The target is a GIY-YIG domain-containing protein from Flavobacteriaceae: MNFTTYIIYSKTLNRYYVGSTENIDTRLLRHNNGNGSTYTKKANDWVLKWQRDFKTRLEAVSFELLIKRKKSRKYIEYLISTGIQE

The starting antibody Fv, numbered sequentially along each chain: VH: EVQLVQSGAEVKKPGASVKVSCKASGYISTDSDAHWVRQAPGQGLEWIGGIFSLVDEIKYRQKFQGRVTMTADTSTSTVYMELSSLRSEDTAVYYCARGLDDDSNPTRLLIKFVWGQGTLVTVSS VL: DVQVTQSPSSLSASVGDRVTITCRSSQSTLSGNGKYYLSWYLHKPGKAPQLLIYEVSNRASGVPDRFSGSGSGTDFTLTISSLQPEDFATYYCMQIYGMTYTFGQGTKVEIK

Predicted complex (target, then binder):
């Protein structure tokens, strides 16, 4: 079982969102159906841009928080360019 | 203009360790990535690992995991690679490379590098 | 890790020949921004590697227009349209994916 840190993007908002989940496909559907979060329900065109899998939930949540605390679009765009990490 | 100057050639016995330094002369961004690439005699280029400064990550090629440590000293603009448990097949020229930062285009860190002159490490009994 | 296989391992050609070198990755390495970070390098003995092509098809500054790159998916090609004497070198593709840099094994180009 894998736990995933992910980055999604909305072209409508021109914004990224970072989260973590056990099932990225289900989570992406929730974001696009308005059932995700207060932030993500502002759009329905969220596209997966990047993900990294971890063996534990703690690792995935910790990395999610690290990305969020950077508050840096440069950081997020760099991660996206590096491709998916296992 | 940035130049990278590496430490001098080394001769080591099997089982020993080597630490190679790479100092930038001139300005280099604290967000600049650092990489080590080697070429053994008659072989191609091989990436060993890198320090990804913008994202605070260090990654090693799996075959070197457990034998390599890469570090940086930002106060001296110097990066280091230490390779332990040396074998004869570790004989190679070791190159450092530093990514050039572009605040408007972060992906440039992935593709454009300045290279050091190389350091020959010879492992022989 | 992504495996990268380059072919041929060596070739001999005459000045003016068209040379084609291929690079194949073990999986698609398309990043989330829609780009492949696939580069081509020229390497001569005693010198640092020299960037020729980045992001599949973009020539680096100062690189003659006889060098071109193409490809997508898992298959990429470097073409030298008219080989010159100074093009004697070993050529490497290099793939960046998953914060991992993978060189092909190299192609030695010898001028007849």
């Amino acid at each position: 079982m894998n736990f995933t840190t992910y980055i999604i993007y909305s072209k409508t908002l021109n914004r990224y969102y970072v989260g973590s989940t056990e099932n990225i496909d289900t989570r992406l559907l929730r974001h696009n159906n308005g059932n995700g979060s207060t932030y993500t329900k502002k759009a329905n065109d969220w596209v997966l841009k990047w993900q990294r899998d971890f063996k534990t939930r703690l690792e995935a949540v910790s990395f999610e928080l690290l990305i969020k605390r950077k508050k840096s679009r440069k950081y997020i765009e760099y991660l996206i360019s590096t491709g998916i990490q296992e | 203009e940035v130049q990278l100057v590496q430490s001098g050639a080394e001769v080591k016995k099997p089982g020993a360790s080597v630490k190679v330094s790479c100092k930038a002369s001139g300005y280099i961004s604290t967000d600049s990535d650092a990489h080590w690439v080697r070429q053994a005699p008659g072989q191609g280029l091989e990436w060993i690992g890198g320090i990804f400064s913008l994202v605070d990550e260090i990654k090693y090629r799996q075959k070197f995991q457990g034998r390599v440590t890469m570090t940086a000293d930002t106060s001296t603009s110097t990066v280091y690679m230490e390779l332990s448990s040396l074998r004869s097949e570790d004989t190679a020229v070791y190159y450092c490379a530093r990514g050039l930062d572009d605040d408007s285009n972060p992906t440039r860190l992935l593709i454009k590098f300045v290279w050091g002159q190389g350091t020959l490490v010879t492992v022989s009994s | 890790d992504v495996q990268v296989t380059q072919s041929p391992s060596s070739l001999s050609a005459s000045v003016g020949d068209r040379v084609t070198i291929t690079c194949r990755s073990s999986q698609s390495t398309l990043s989330g921004n829609g780009k492949y970070y696939l580069s081509w390098y020229l390497h001569k003995p005693g010198k640092a590697p020299q960037l020729l092509i980045y992001e599949v098809s973009n020539r680096a500054s100062g690189v003659p227009d006889r060098f071109s790159g193409s490809g997508s998916g898992t298959d990429f090609t470097l073409t030298i349209s008219s080989l010159q004497p100074e093009d004697f070198a070993t050529y490497y593709c290099m793939q960046i994916y998953g914060m991992t840099y993978t060189f092909g094994q190299g192609t030695k180009v010898e001028i007849k």

All structures and effects on binding here are computed, so they are plausible estimates rather than measurements.

We begin with heavy-chain L54Y/T107S. L54, in CDR-H2, rests against target K74 and Y78, while T107, in CDR-H3, lies against target S81. The pair is expected to enhance affinity, and this mutant becomes the parent. Y54 now contacts target Y75 and Y78, and S107 hydrogen-bonds to target S81, although salt bridges to target K70 and K74 and a contact with L79 are lost elsewhere. An aromatic ring probably suits the two helical tyrosines, but either mutation could be responsible.

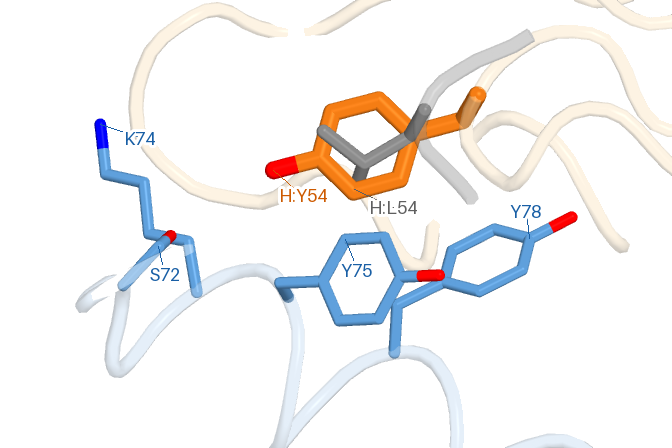
Heavy-chain L54Y near target K74, Y75 and Y78, with the old side chain gray, the new one orange and target residues blue. The close-ups each come from a single predicted structure, whose polar contacts are dashed; the discussion ignores those that don't recur across predictions.

Next is heavy-chain V55N/K59G, in CDR-H2. V55 sits against target Y75 and Y78, whereas K59 only grazes target Q85. The combination is predicted to be very harmful, and the parent stays. No reliable bound arrangement emerges. Polar asparagine may be a poor partner for the aromatic patch, and glycine may loosen the loop.

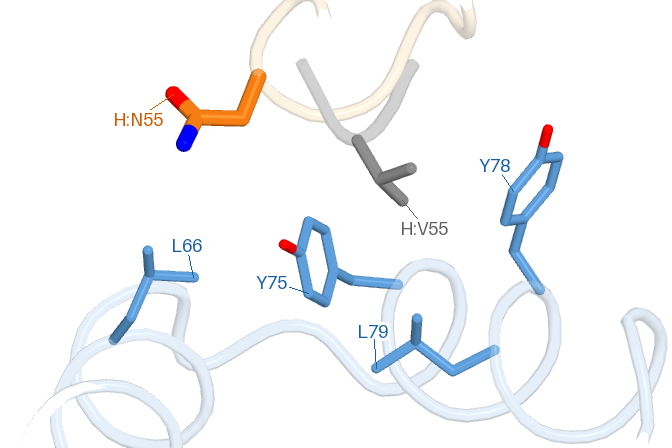
Heavy-chain V55N, overlaid on the parent's pose, with target L66, Y75, Y78 and L79.

Light-chain G98L adds a side chain in CDR-L3, where the glycine makes a backbone-to-backbone hydrogen bond with target T82. The mutation is predicted to be helpful and is carried forward. Leucine keeps that bond and reaches the target loop at G83, I84 and Q85, and this added packing is the likely benefit. Contacts also shift elsewhere: heavy-chain Y54 gains a hydrogen bond to the backbone of target Y75, heavy-chain L109 gains packing as L110 loses some, and heavy-chain D33 loses its bond to target Y78.

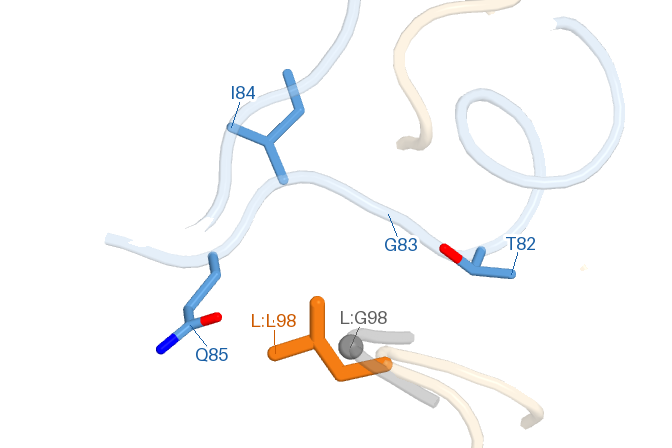
Light-chain G98L beside target T82, G83, I84 and Q85.

Now combine heavy-chain F52L/L109S with light-chain N33T. L109, in CDR-H3, lies across target Y78, S81 and T82. F52 merely brushes target Y78, and N33 is similarly marginal at target I80 and S81. This mutant is expected to reduce affinity sharply and is set aside. Its placement on the target is uncertain. Losing the leucine's nonpolar surface is a plausible cause, though the other mutations may contribute.

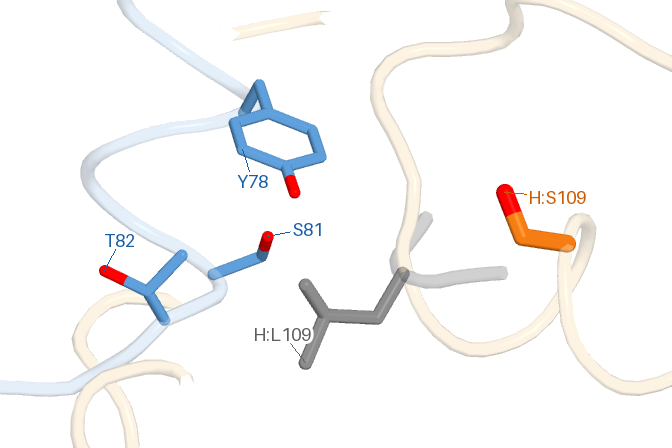
Heavy-chain L109S, superimposed on the parent's pose, with target Y78, S81 and T82.

Light-chain S31N/N33F/Y37L alters CDR-L1. S31 touches target S81 and hydrogen-bonds to its backbone, N33 scarcely reaches target I80 and S81, and Y37 leans on target S81. Together the mutations are expected to enhance affinity, giving a new parent. N31 preserves the serine's contacts, F33 spreads over target E77, I80 and S81, and L37 makes little contact. Heavy-chain D33 and L110 regain their earlier contacts, while L109 gives up those it had gained. The phenyl ring probably covers helix surface that asparagine left open, but this comparison cannot assign credit.

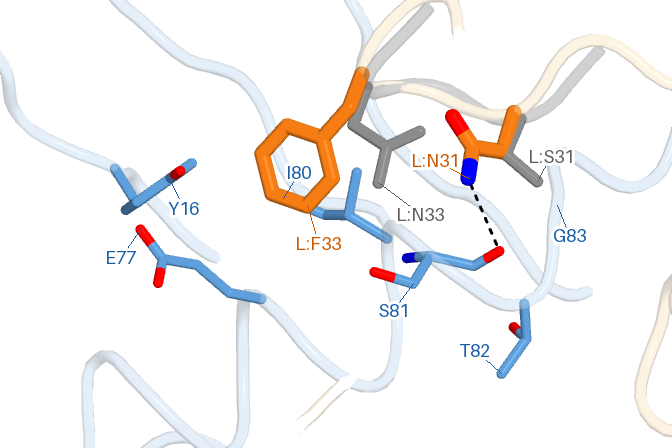
Light-chain S31N and N33F near target Y16, E77, I80 and S81.

Consider heavy-chain S107N with light-chain G32F/L98R. In this parent, S107 hardly meets target S81. G32 uses its backbone to hydrogen-bond with target K49 and the backbone of I80, and L98 bonds to target T82 while contacting G83 and Q85. The set is predicted to be strongly harmful and is not kept. There is no dependable model of the complex. A ring at position 32 might crowd the backbone bonds, and arginine might fit the target loop less well than leucine.

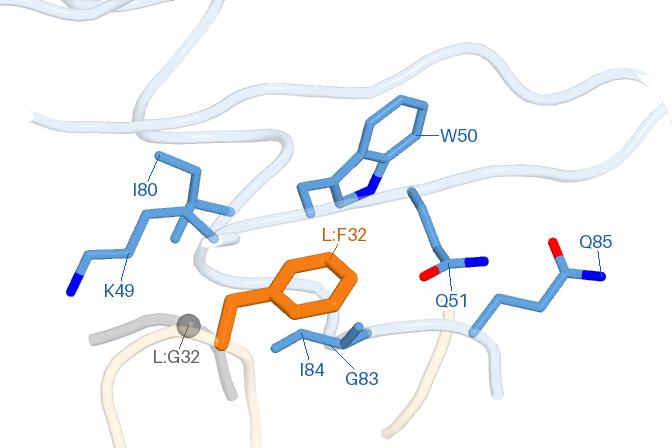
Light-chain G32F, placed on the parent's pose, with target K49, W50, I80 and I84.

Light-chain M99D replaces a CDR-L3 methionine that rests on target T82. It is expected to reduce affinity greatly, so methionine stays. The aspartate forms a salt bridge with target R52 but loses the T82 contact. The new charge pair probably fails to repay the lost packing and the cost of stripping water from a carboxylate.

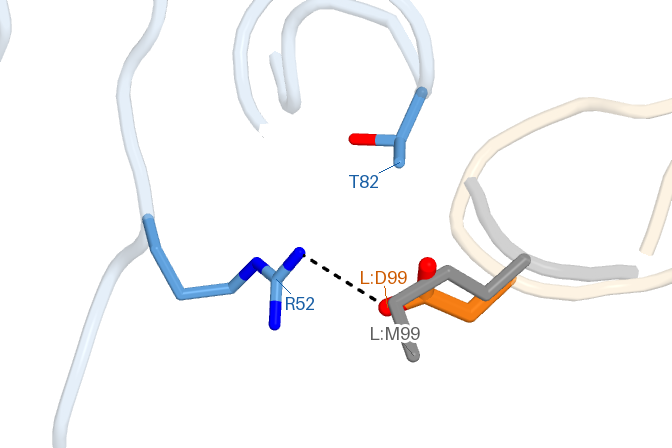
Light-chain M99D with target R52 and T82.

Light-chain L98G/M99L restores the original glycine and changes its neighbor. Both parent residues meet target T82, and L98 also covers target G83 and Q85. The pair is predicted to be harmful, and the parent is retained. G98 keeps the backbone hydrogen bond and L99 still touches T82, but the packing from position 98 disappears. This agrees with G98L alone and suggests that the leucine side chain matters, although M99L may have its own cost.

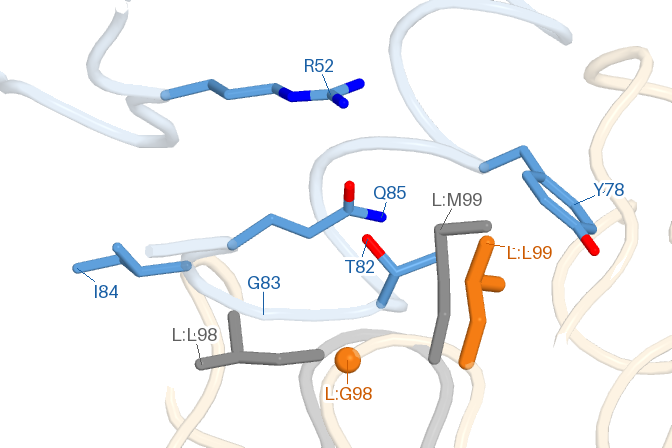
Light-chain L98G/M99L beside target R52, T82, G83 and Q85.

Light-chain N31S/F33N returns two CDR-L1 positions to their starting residues while leaving L37. N31 bonds to the backbone of target S81, and F33 covers target E77, I80 and S81. The reversal is expected to reduce affinity substantially and is dropped. The antibody can no longer be placed with confidence. At least with L37 present, one or both parent residues appear important. F33 is the likelier, since serine and asparagine made the same contacts at position 31.

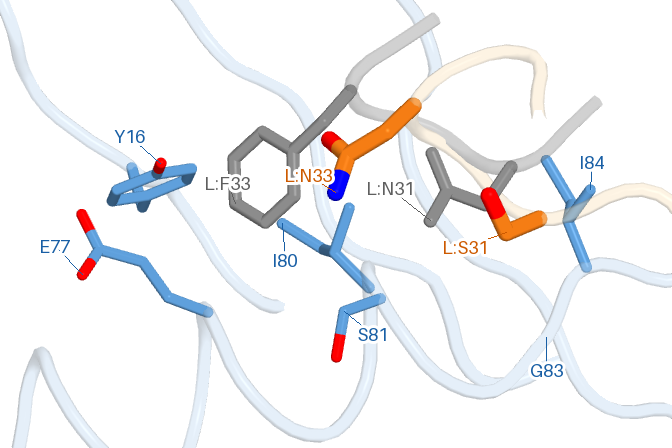
Light-chain N31S/F33N near target Y16, E77, I80 and S81.

Light-chain F33Y adds just a hydroxyl to the ring lying on target E77, I80 and S81. This is predicted to be very harmful, and phenylalanine remains. Without a trustworthy pose, contacts cannot explain the result. Perhaps the hydroxyl lacks room or a hydrogen-bond partner, so that being aromatic is not enough here.

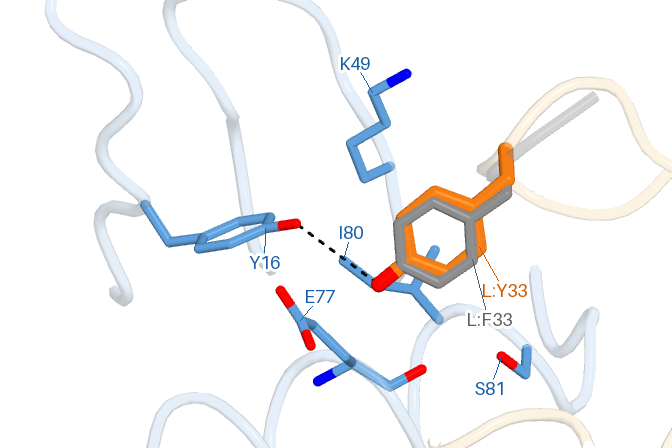
Light-chain F33Y with target Y16, K49, E77, I80 and S81.

Take heavy-chain D103E with light-chain G32A. D103, in CDR-H3, holds target K74 through a salt bridge and a backbone hydrogen bond, while G32 bonds to target K49 and I80. The pair is expected to reduce affinity steeply, leaving the parent in place. The prediction settles on no clear binding mode. Each mutation adds only one carbon, which suggests tight geometry at one or both sites.

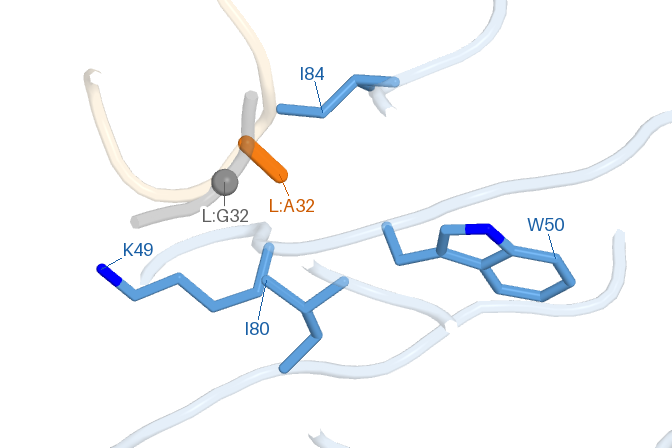
Light-chain G32A, overlaid on the parent's pose, with target K49, W50, I80 and I84.

Light-chain G32L/L98F enlarges both the glycine bonded to target K49 and I80 and the leucine beside target T82, G83 and Q85. The mutant is predicted to be highly harmful and is discarded. Its contacts cannot be read reliably. Leucine may obstruct the close backbone approach in CDR-L1, or phenylalanine may be too bulky for the target loop.

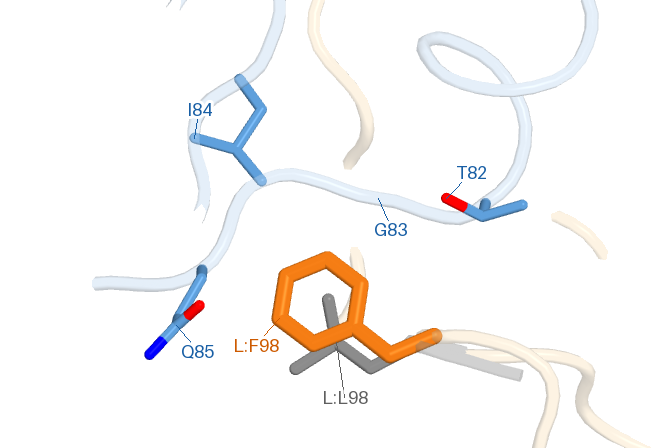
Light-chain L98F, superimposed on the parent's pose, with target T82, G83, I84 and Q85.

Another mutant joins heavy-chain E57Q/L109Y to light-chain G32Y. E57, in CDR-H2, forms a salt bridge with target R52, L109 touches target Y78, and G32 bonds to target K49 and I80. These mutations are expected to reduce affinity by a wide margin, and none is kept. The modelled complex is unreliable. A lost charge and crowding at either new tyrosine are all possible causes.

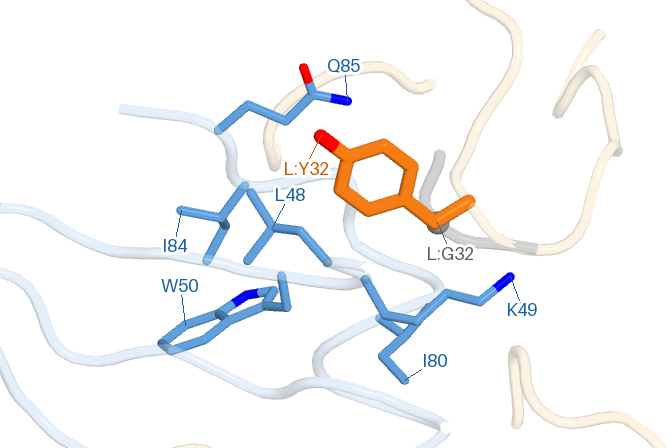
Light-chain G32Y near target L48, K49, W50 and I80.

Light-chain G32W changes only the glycine that bonds to target K49 and I80. It is predicted to be severely harmful, so the parent stands. No convincing pose results, but here the effect belongs to position 32 alone. Glycine may permit a close approach or a backbone shape that side chains disrupt. That would also fit the alanine, leucine, phenylalanine and tyrosine mutants, though each carries other mutations.

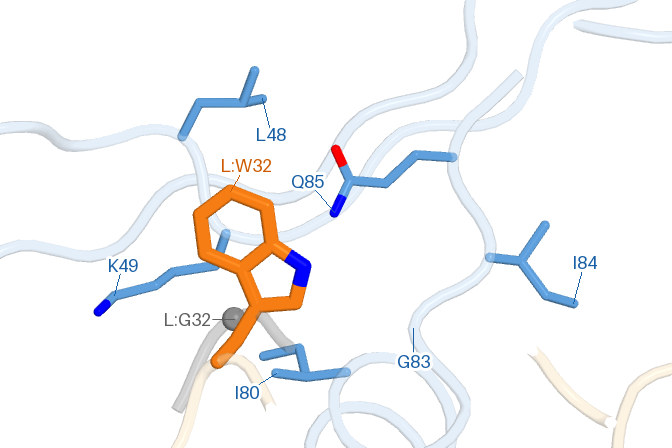
Light-chain G32W with target L48, K49, I80 and I84.

Now pair heavy-chain S107D with light-chain G32F/Y97A. S107 skims target S81, and G32 bonds to target K49 and I80. Y97, in CDR-L3, contacts target G83 and hydrogen-bonds to the backbone of I84. The combination is expected to reduce affinity greatly and is not adopted. Its binding geometry is unresolved. Replacing the glycine could be enough, but removing the tyrosine's contacts or adding a charge may also cost something.

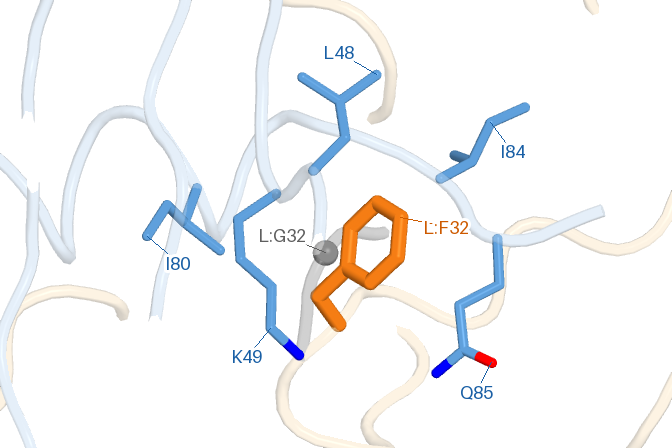
Light-chain G32F beside target L48, K49, I80, I84 and Q85.

The best design overall carries heavy-chain L54Y/T107S and light-chain S31N/N33F/Y37L/G98L. These mutations are expected to enhance affinity greatly over the start, and the interface is modelled with confidence.

Its sequence is: VH: EVQLVQSGAEVKKPGASVKVSCKASGYISTDSDAHWVRQAPGQGLEWIGGIFSYVDEIKYRQKFQGRVTMTADTSTSTVYMELSSLRSEDTAVYYCARGLDDDSNPSRLLIKFVWGQGTLVTVSS VL: DVQVTQSPSSLSASVGDRVTITCRSSQSTLNGFGKYLLSWYLHKPGKAPQLLIYEVSNRASGVPDRFSGSGSGTDFTLTISSLQPEDFATYYCMQIYLMTYTFGQGTKVEIK

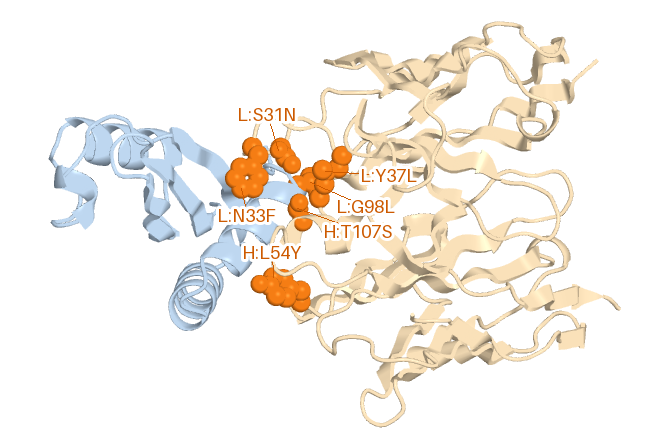
The whole final complex, with the target pale blue, the binder pale orange and side chains that differ from the start as orange spheres.

The predictions favor a binder that covers the target's helical stretch from K74 to T82, and the loop after it, with well-fitted nonpolar groups. On the heavy chain, aromatic Y54 and aliphatic V55 meet target Y75 and Y78, while L109 and L110 together cover target Y78, S81 and T82. On the light chain, the favored residues are phenylalanine at 33 against target E77, I80 and S81, leucine at 98 against target G83 and Q85, and methionine at 99 against target T82. Polar contacts accompany this packing: acidic heavy-chain E57 and D103 pair with target R52 and K74, and light-chain N31, G32, Y97 and L98 hydrogen-bond to the target backbone.

The predictions argue against replacing light-chain G32, adding a hydroxyl to light-chain F33, or trading the packing of light-chain M99 for a salt bridge. Less directly, because the evidence comes from combined mutations, they also disfavor small polar residues in place of heavy-chain V55 and L109.